Designing a minibinder against the sulfur relay protein DsrH

The binder covered a largely hydrophobic surface of DsrH from Methanobacterium subterraneum, formed by a helix near the C-terminus and neighbouring strands and loops, with acidic residues along its edges. The 76-residue minibinder met it with its first two helices, the loop between them and its N-terminal tail. All structures and outcomes here were computed, not measured.

Target sequence: MHIGLILTKSPSESGFKTFIDFAQLYISNNQISIYLVGNGIYGARKNYKNQDLETIFKNSRVHVYGNDLNARGIQDGQIKDGLTVFEHYDNLVMDIMENFDQVVSF

Starting binder: HRKTLLDAFLIVLPQALTHPEAFPLAVGYLRKAPPAERRSIIRGLIAAIDTSEPSDDPDVVRRKREFRAELAKMLG

Predicted structure:
């Protein structure tokens, strides 16, 4: 299946751990796309270290919303390598409507 | 199992409360749906707004009211 995961929670919020636990169950047998939006973009920061998150990102297609980075003062050089910054929210809406077989938000 | 069209809209609607640019995009998909399915989805979305938790954020309160009004107009 192609599963979309939308993360809105920062690493300090309880929903972040729920996202980690869920993603770990599905990355080995499914196509995983991750959208980091809202406070979820804090998981994209280079200075945030989390080995479980690193494993999840290596096995997923990861998108980070540029407007949410800008709103929080985070520059492109401050995000992890291998992540795609997207600028138009229609990317996420189109994936939800047309491409994801299942979608979960955290 | 593949999600339903209603399931997709139920994910997008909460997103639109914090990212309002998502709502007109979702409406575009809604207008393409077959009329009977479109009406059923609109009723489901209005119900989701009406049963949602109250918010202290005046922008969220205003967006719920505006989205509900637009959805209701599409039923007429």
């Amino acid at each position: 299946m192609h599963i979309g995961l939308i993360l809105t929670k920062s690493p300090s919020e309880s929903g972040f751990k729920t996202f980690i636990d869920f993603a770990q169950l599905y990355i080995s047998n499914n196509q995983i796309s991750i959208y980091l939006v809202g406070n979820g973009i804090y998981g994209a920061r280079k200075n945030y270290k989390n080995q479980d998150l690193e494993t999840i990102f290596k096995n997923s297609r990861v998108h980070v919303y540029g407007n949410d980075l800008n709103a929080r003062g985070i520059q492109d050089g401050q995000i992890k390598d291998g992540l795609t910054v997207f600028e138009h929210y229609d990317n996420l809406v189109m994936d939800i409507m047309e491409n994801f077989d299942q979608v979960v938000s955290f | 199992h593949r999600k339903t069209l209603l399931d997709a809209f139920l994910i997008v609607l909460p997103q639109a409360l914090t990212h309002p640019e998502a709502f007109p995009l979702a409406v575009g998909y809604l207008r393409k749906a077959p009329p009977a399915e479109r009406r059923s989805i609109i009723r489901g979305l209005i119900a989701a707004i009406d049963t949602s938790e109250p918010s202290d954020d005046p922008d969220v309160v205003r967006r719920k009211r505006e989205f509900r009004a637009e959805l209701a107009k599409m039923l007429g």

Each mutant was made from, and compared with, the best design up to that point, called the parent.

1. Phe9Tyr, in the binder's first helix, was predicted to weaken binding greatly. Either ring lay against target Met97, and binder Gln15 even gained packing against target Tyr89. The added hydroxyl may have been costly to bury, but the contacts did not explain the loss.

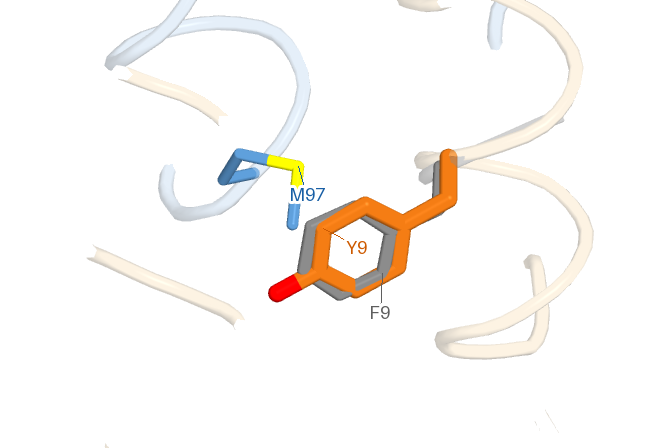
Phe9Tyr beside target Met97, with the old side chain gray, the new one orange and the target blue. Throughout, dashed lines are the polar contacts of just the one model drawn; the description keeps to bonds found in a majority of the models.

2. With Gln15Phe, also in the first helix, the modelled interaction got much weaker. Phenylalanine touched target Tyr89 and Leu92 but gave up glutamine's hydrogen bond to Tyr89. Binder His19 also lost its hold on target Tyr65 and Asp68, suggesting that the bulky ring disturbed the adjacent loop.

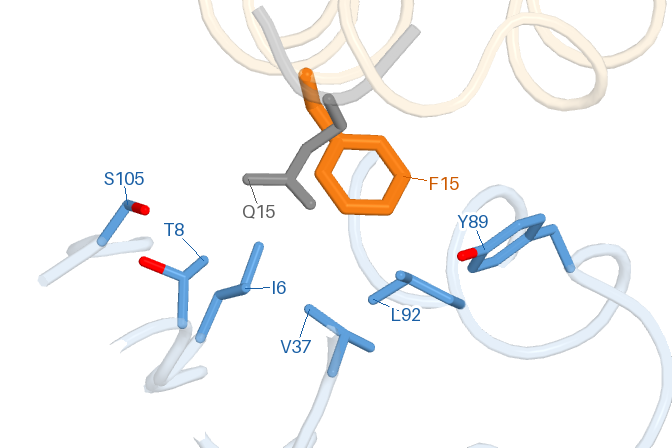
Gln15Phe among target Ile6, Val37, Tyr89 and Leu92.

3. Glu21Phe, in the second helix, brought a large predicted loss. Glutamate had hydrogen-bonded to target Tyr65 and rested against Tyr89, whereas the mutant could not be placed reliably. Phenylalanine's inability to accept that bond was a plausible cause.

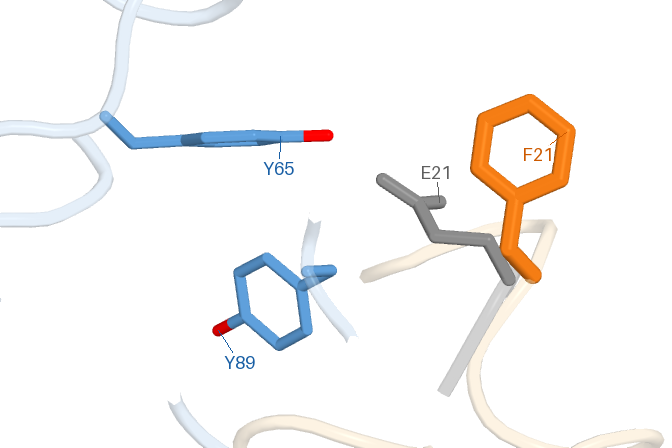
Glu21Phe overlaid on the parent's pose, near target Tyr65 and Tyr89.

4. Lys3Asn, in the tail, was predicted to destabilize the complex severely. Lysine had lain along target Ile96 and Val103 and hydrogen-bonded to the backbone of Ile96 and Phe100. No dependable arrangement emerged for the mutant, perhaps because asparagine was too short to do both jobs.

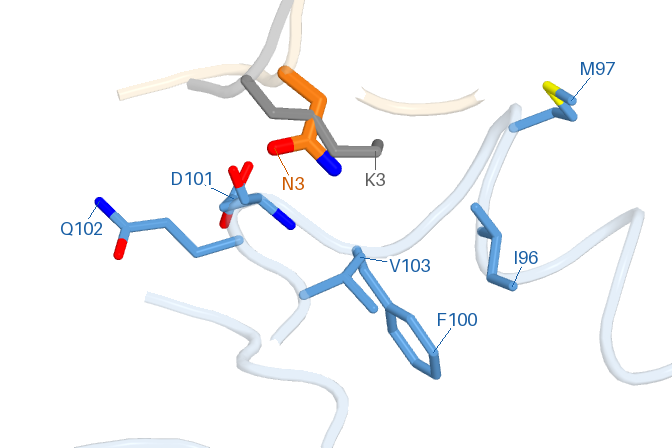
Lys3Asn with target Ile96, Phe100, Asp101 and Val103.

5. The combination of His1Asn, Lys3Arg and His19Phe was far inferior by the score. In the parent, binder His1 had made a backbone hydrogen bond to target Gln102, Lys3 had gripped the target backbone, and His19 had hydrogen-bonded to target Asp68. The mutant's position was uncertain, and no single change could be blamed.

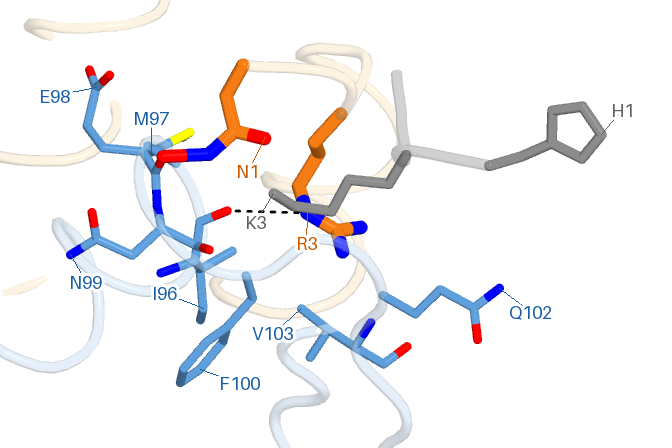
Lys3Arg and His1Asn near target Ile96, Phe100, Gln102 and Val103.

6. Gln15Asp made the modelled interaction much weaker. No trustworthy contacts could be assigned to the mutant. Aspartate, being shorter and charged, may have failed to reach target Tyr89 as glutamine had, while paying a price for its hydrophobic surroundings.

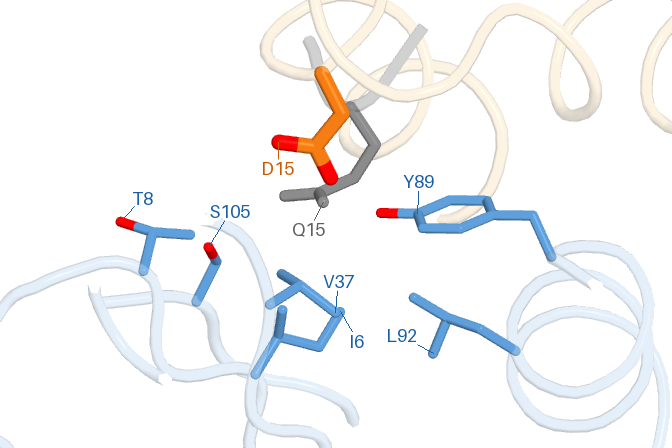
Gln15Asp superimposed on the parent's pose, among target Ile6, Tyr89 and Leu92.

7. Together, Asp7Glu, Ala26Leu and Glu37Thr were predicted to strengthen binding, and this mutant became the parent. The changes lay in the first, second and third helices, respectively. Ala26 had only grazed target Val93 and Met97, and none of the new residues held a lasting target contact. Elsewhere, binder Val12, Gln15 and His19 gained packing against target Val93, Ile6 and Val37, respectively. The binder may have seated itself more snugly, though the credit could not be divided.

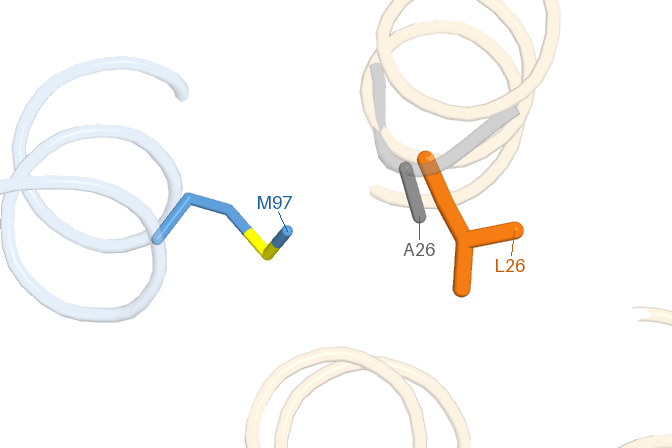
Ala26Leu beside target Met97.

8. Leu71Phe, in the fourth helix, gave a predicted gain and was carried forward. Neither side chain consistently touched the target, so the contacts offered no explanation. Altered packing within the binder was one possibility.

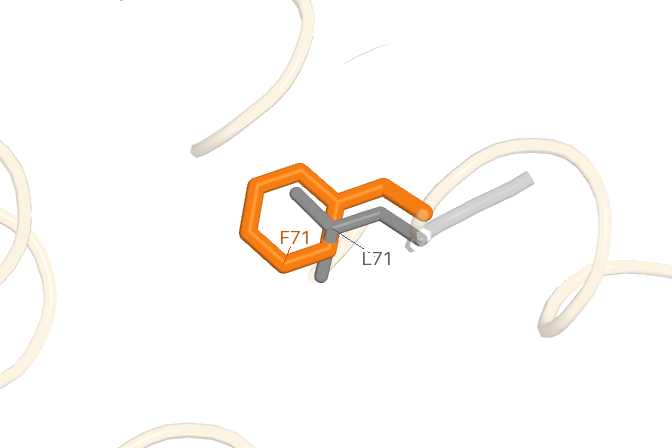
Leu71Phe, with no target residue near enough to draw.

9. Arg2His, Ile11Val and Ala22Ile were jointly predicted to weaken binding and were dropped. Histidine replaced arginine's salt bridge to target Asp101 with a hydrogen bond and packing, and lost a bond to the target's Glu98 backbone. Valine still touched target Ile96 and Val103, while the new isoleucine reached beyond target Tyr89 to Asp90 and Val93. However, binder Gln15 left target Ile6, and binder His19 left target Asp68. The extra packing apparently did not repay these losses.

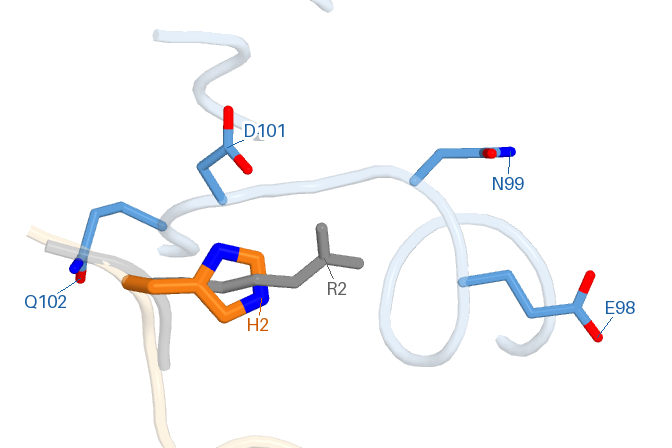
Arg2His near target Glu98, Asn99, Asp101 and Gln102.

10. His1Met, Arg2Lys and Ala8Val produced a large predicted loss. The original residues had engaged target Gln102, Asp101 and Met97, respectively, but the mutant had no well-defined placement. A disturbed tail or crowding at binder position 8 could each have contributed.

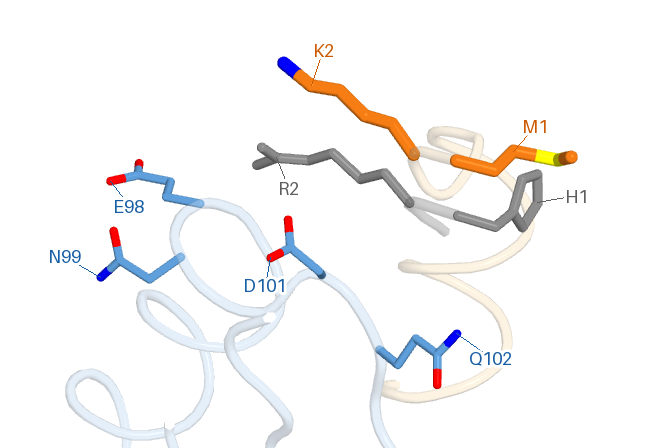
Arg2Lys and His1Met beside target Glu98, Asp101 and Gln102.

11. Pro14Glu, in the first helix, was predicted to stabilize the complex and joined the parent. Proline had made no persistent target contact, and glutamate only brushed target Ser105. Its binder neighbour Gln15, however, gained packing against target Tyr89 and Leu92. Because proline lacks the backbone NH used in helical hydrogen bonds, replacing it may have relaxed the helix and positioned Gln15 better.

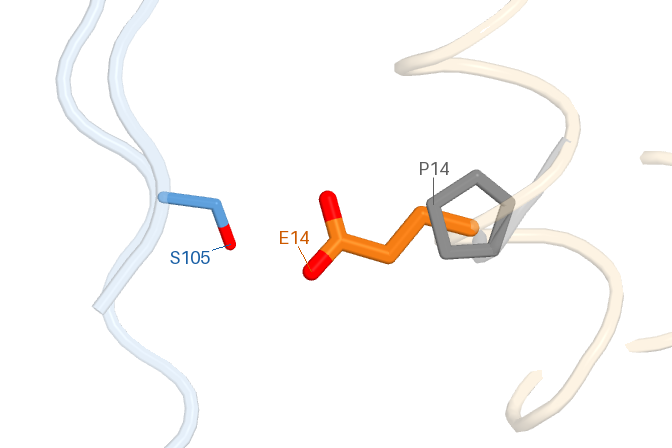
Pro14Glu beside target Ser105.

12. Arg2Tyr left predicted binding essentially unchanged, so the parent stayed. Tyrosine traded the salt bridge with target Asp101 for packing against target Met1 and Asp101, suggesting that a positive charge was not indispensable here.

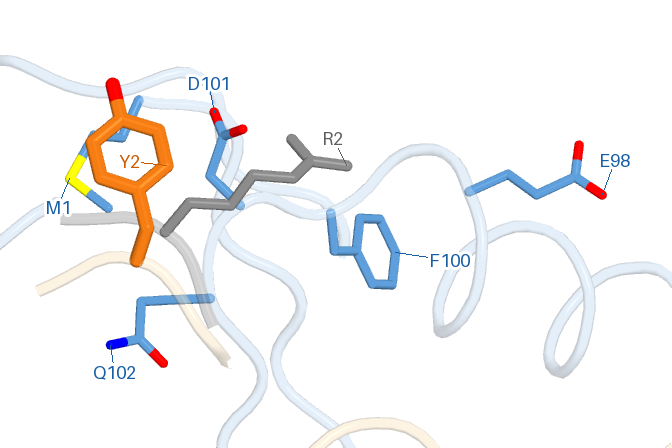
Arg2Tyr with target Met1, Glu98 and Asp101.

13. Gln15Met was far inferior to the parent by the score. Methionine kept contact with target Tyr89 and Leu92 and reached Ile96, but lost Ile6 and the hydrogen bond to Tyr89. Read alongside phenylalanine and aspartate, it suggested that the site needed both glutamine's length and its neutral, polar tip.

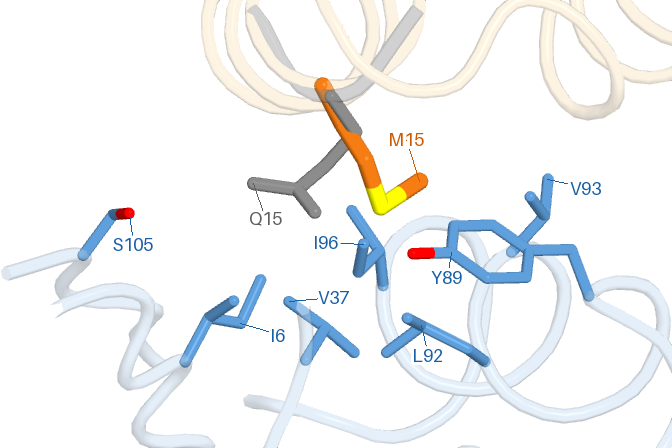
Gln15Met among target Ile6, Tyr89, Leu92 and Ile96.

14. After His19Leu, in the loop between the first two helices, the modelled interaction got much weaker. Histidine had nestled against target Val37, Tyr65, Asp68 and Tyr89, hydrogen-bonding to the last two. Leucine retained only packing against Tyr89, and binder Gln15 and Glu21 lost contacts too. The polar ring therefore seemed to organize this end of the interface.

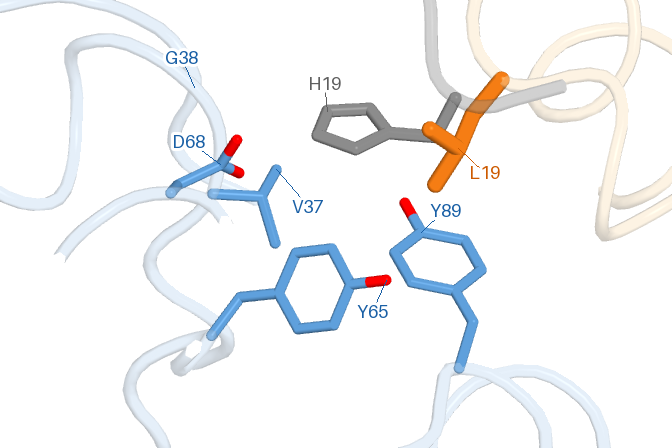
His19Leu amid target Val37, Tyr65, Asp68 and Tyr89.

15. Ala22Lys, in the second helix, was predicted to weaken binding sharply. Alanine had sat against target Tyr89, and the mutant's contacts could not be established. There may have been too little room for a long, charged side chain.

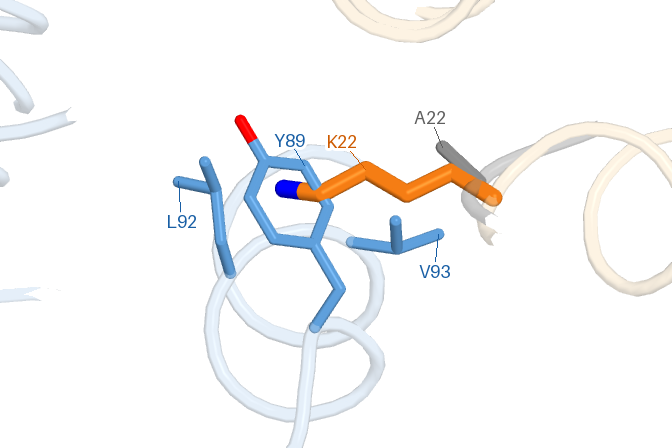
Ala22Lys laid over the parent's pose, near target Tyr89, Leu92 and Val93.

16. Ile11Met, Ala22Glu and Tyr29Arg together were predicted to destabilize the complex greatly, and none was kept. Binder Ile11 had covered target Ile96 and Val103, binder Ala22 had met target Tyr89, and binder Tyr29 had lain across target Val93 and Met97 while hydrogen-bonding to Glu98. The mutant found no convincing fit. New charges facing hydrophobic surface were a possible cause, but the changes were not separated.

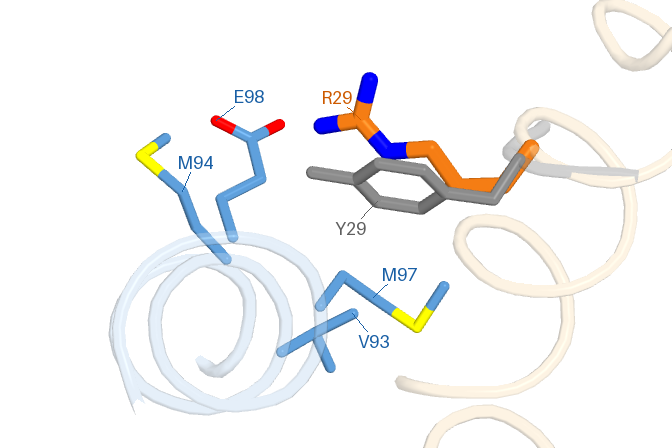
Tyr29Arg overlaid on the parent's pose, beside target Val93, Met94, Met97 and Glu98.

The best design was mutant 11, which carried Asp7Glu, Pro14Glu, Ala26Leu, Glu37Thr and Leu71Phe. It was far superior to the starting binder by the score, and its interface was predicted with confidence.

Final binder: HRKTLLEAFLIVLEQALTHPEAFPLLVGYLRKAPPATRRSIIRGLIAAIDTSEPSDDPDVVRRKREFRAEFAKMLG

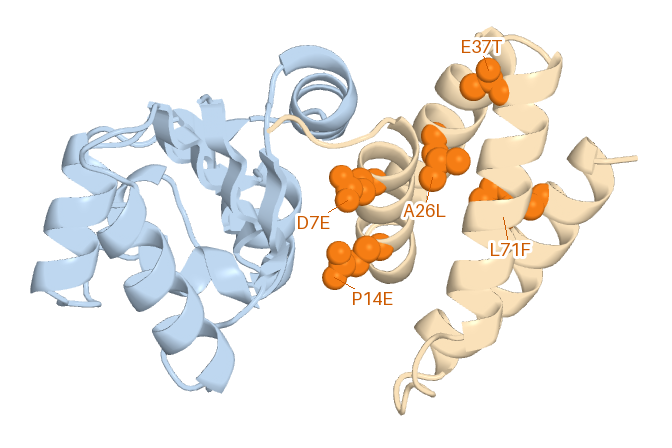
The final complex, with the target pale blue, the binder pale orange and side chains differing from the start as orange spheres.

The predictions favored a binder with well-fitted polar groups around target Tyr89: glutamine at binder position 15, histidine at 19 reaching target Asp68, and glutamate at 21 reaching target Tyr65. Binder Ala8, Phe9, Ile11, Val12, Ala22, Leu25 and Tyr29 supplied hydrophobic cover, chiefly over the target helix, although most were never tested alone. In the tail, the long Lys3 appeared to be an anchor, while position 2 accepted arginine or tyrosine.

The predictions disfavored hydrophobic replacements at binder positions 15, 19 and 21, shorter polar residues at 3 and 15, a hydroxyl on Phe9, and a large or charged residue at 22. Every predicted gain came from positions with little or no direct target contact, so the favored approach was to keep the contacting side chains and refine the helices that supported them.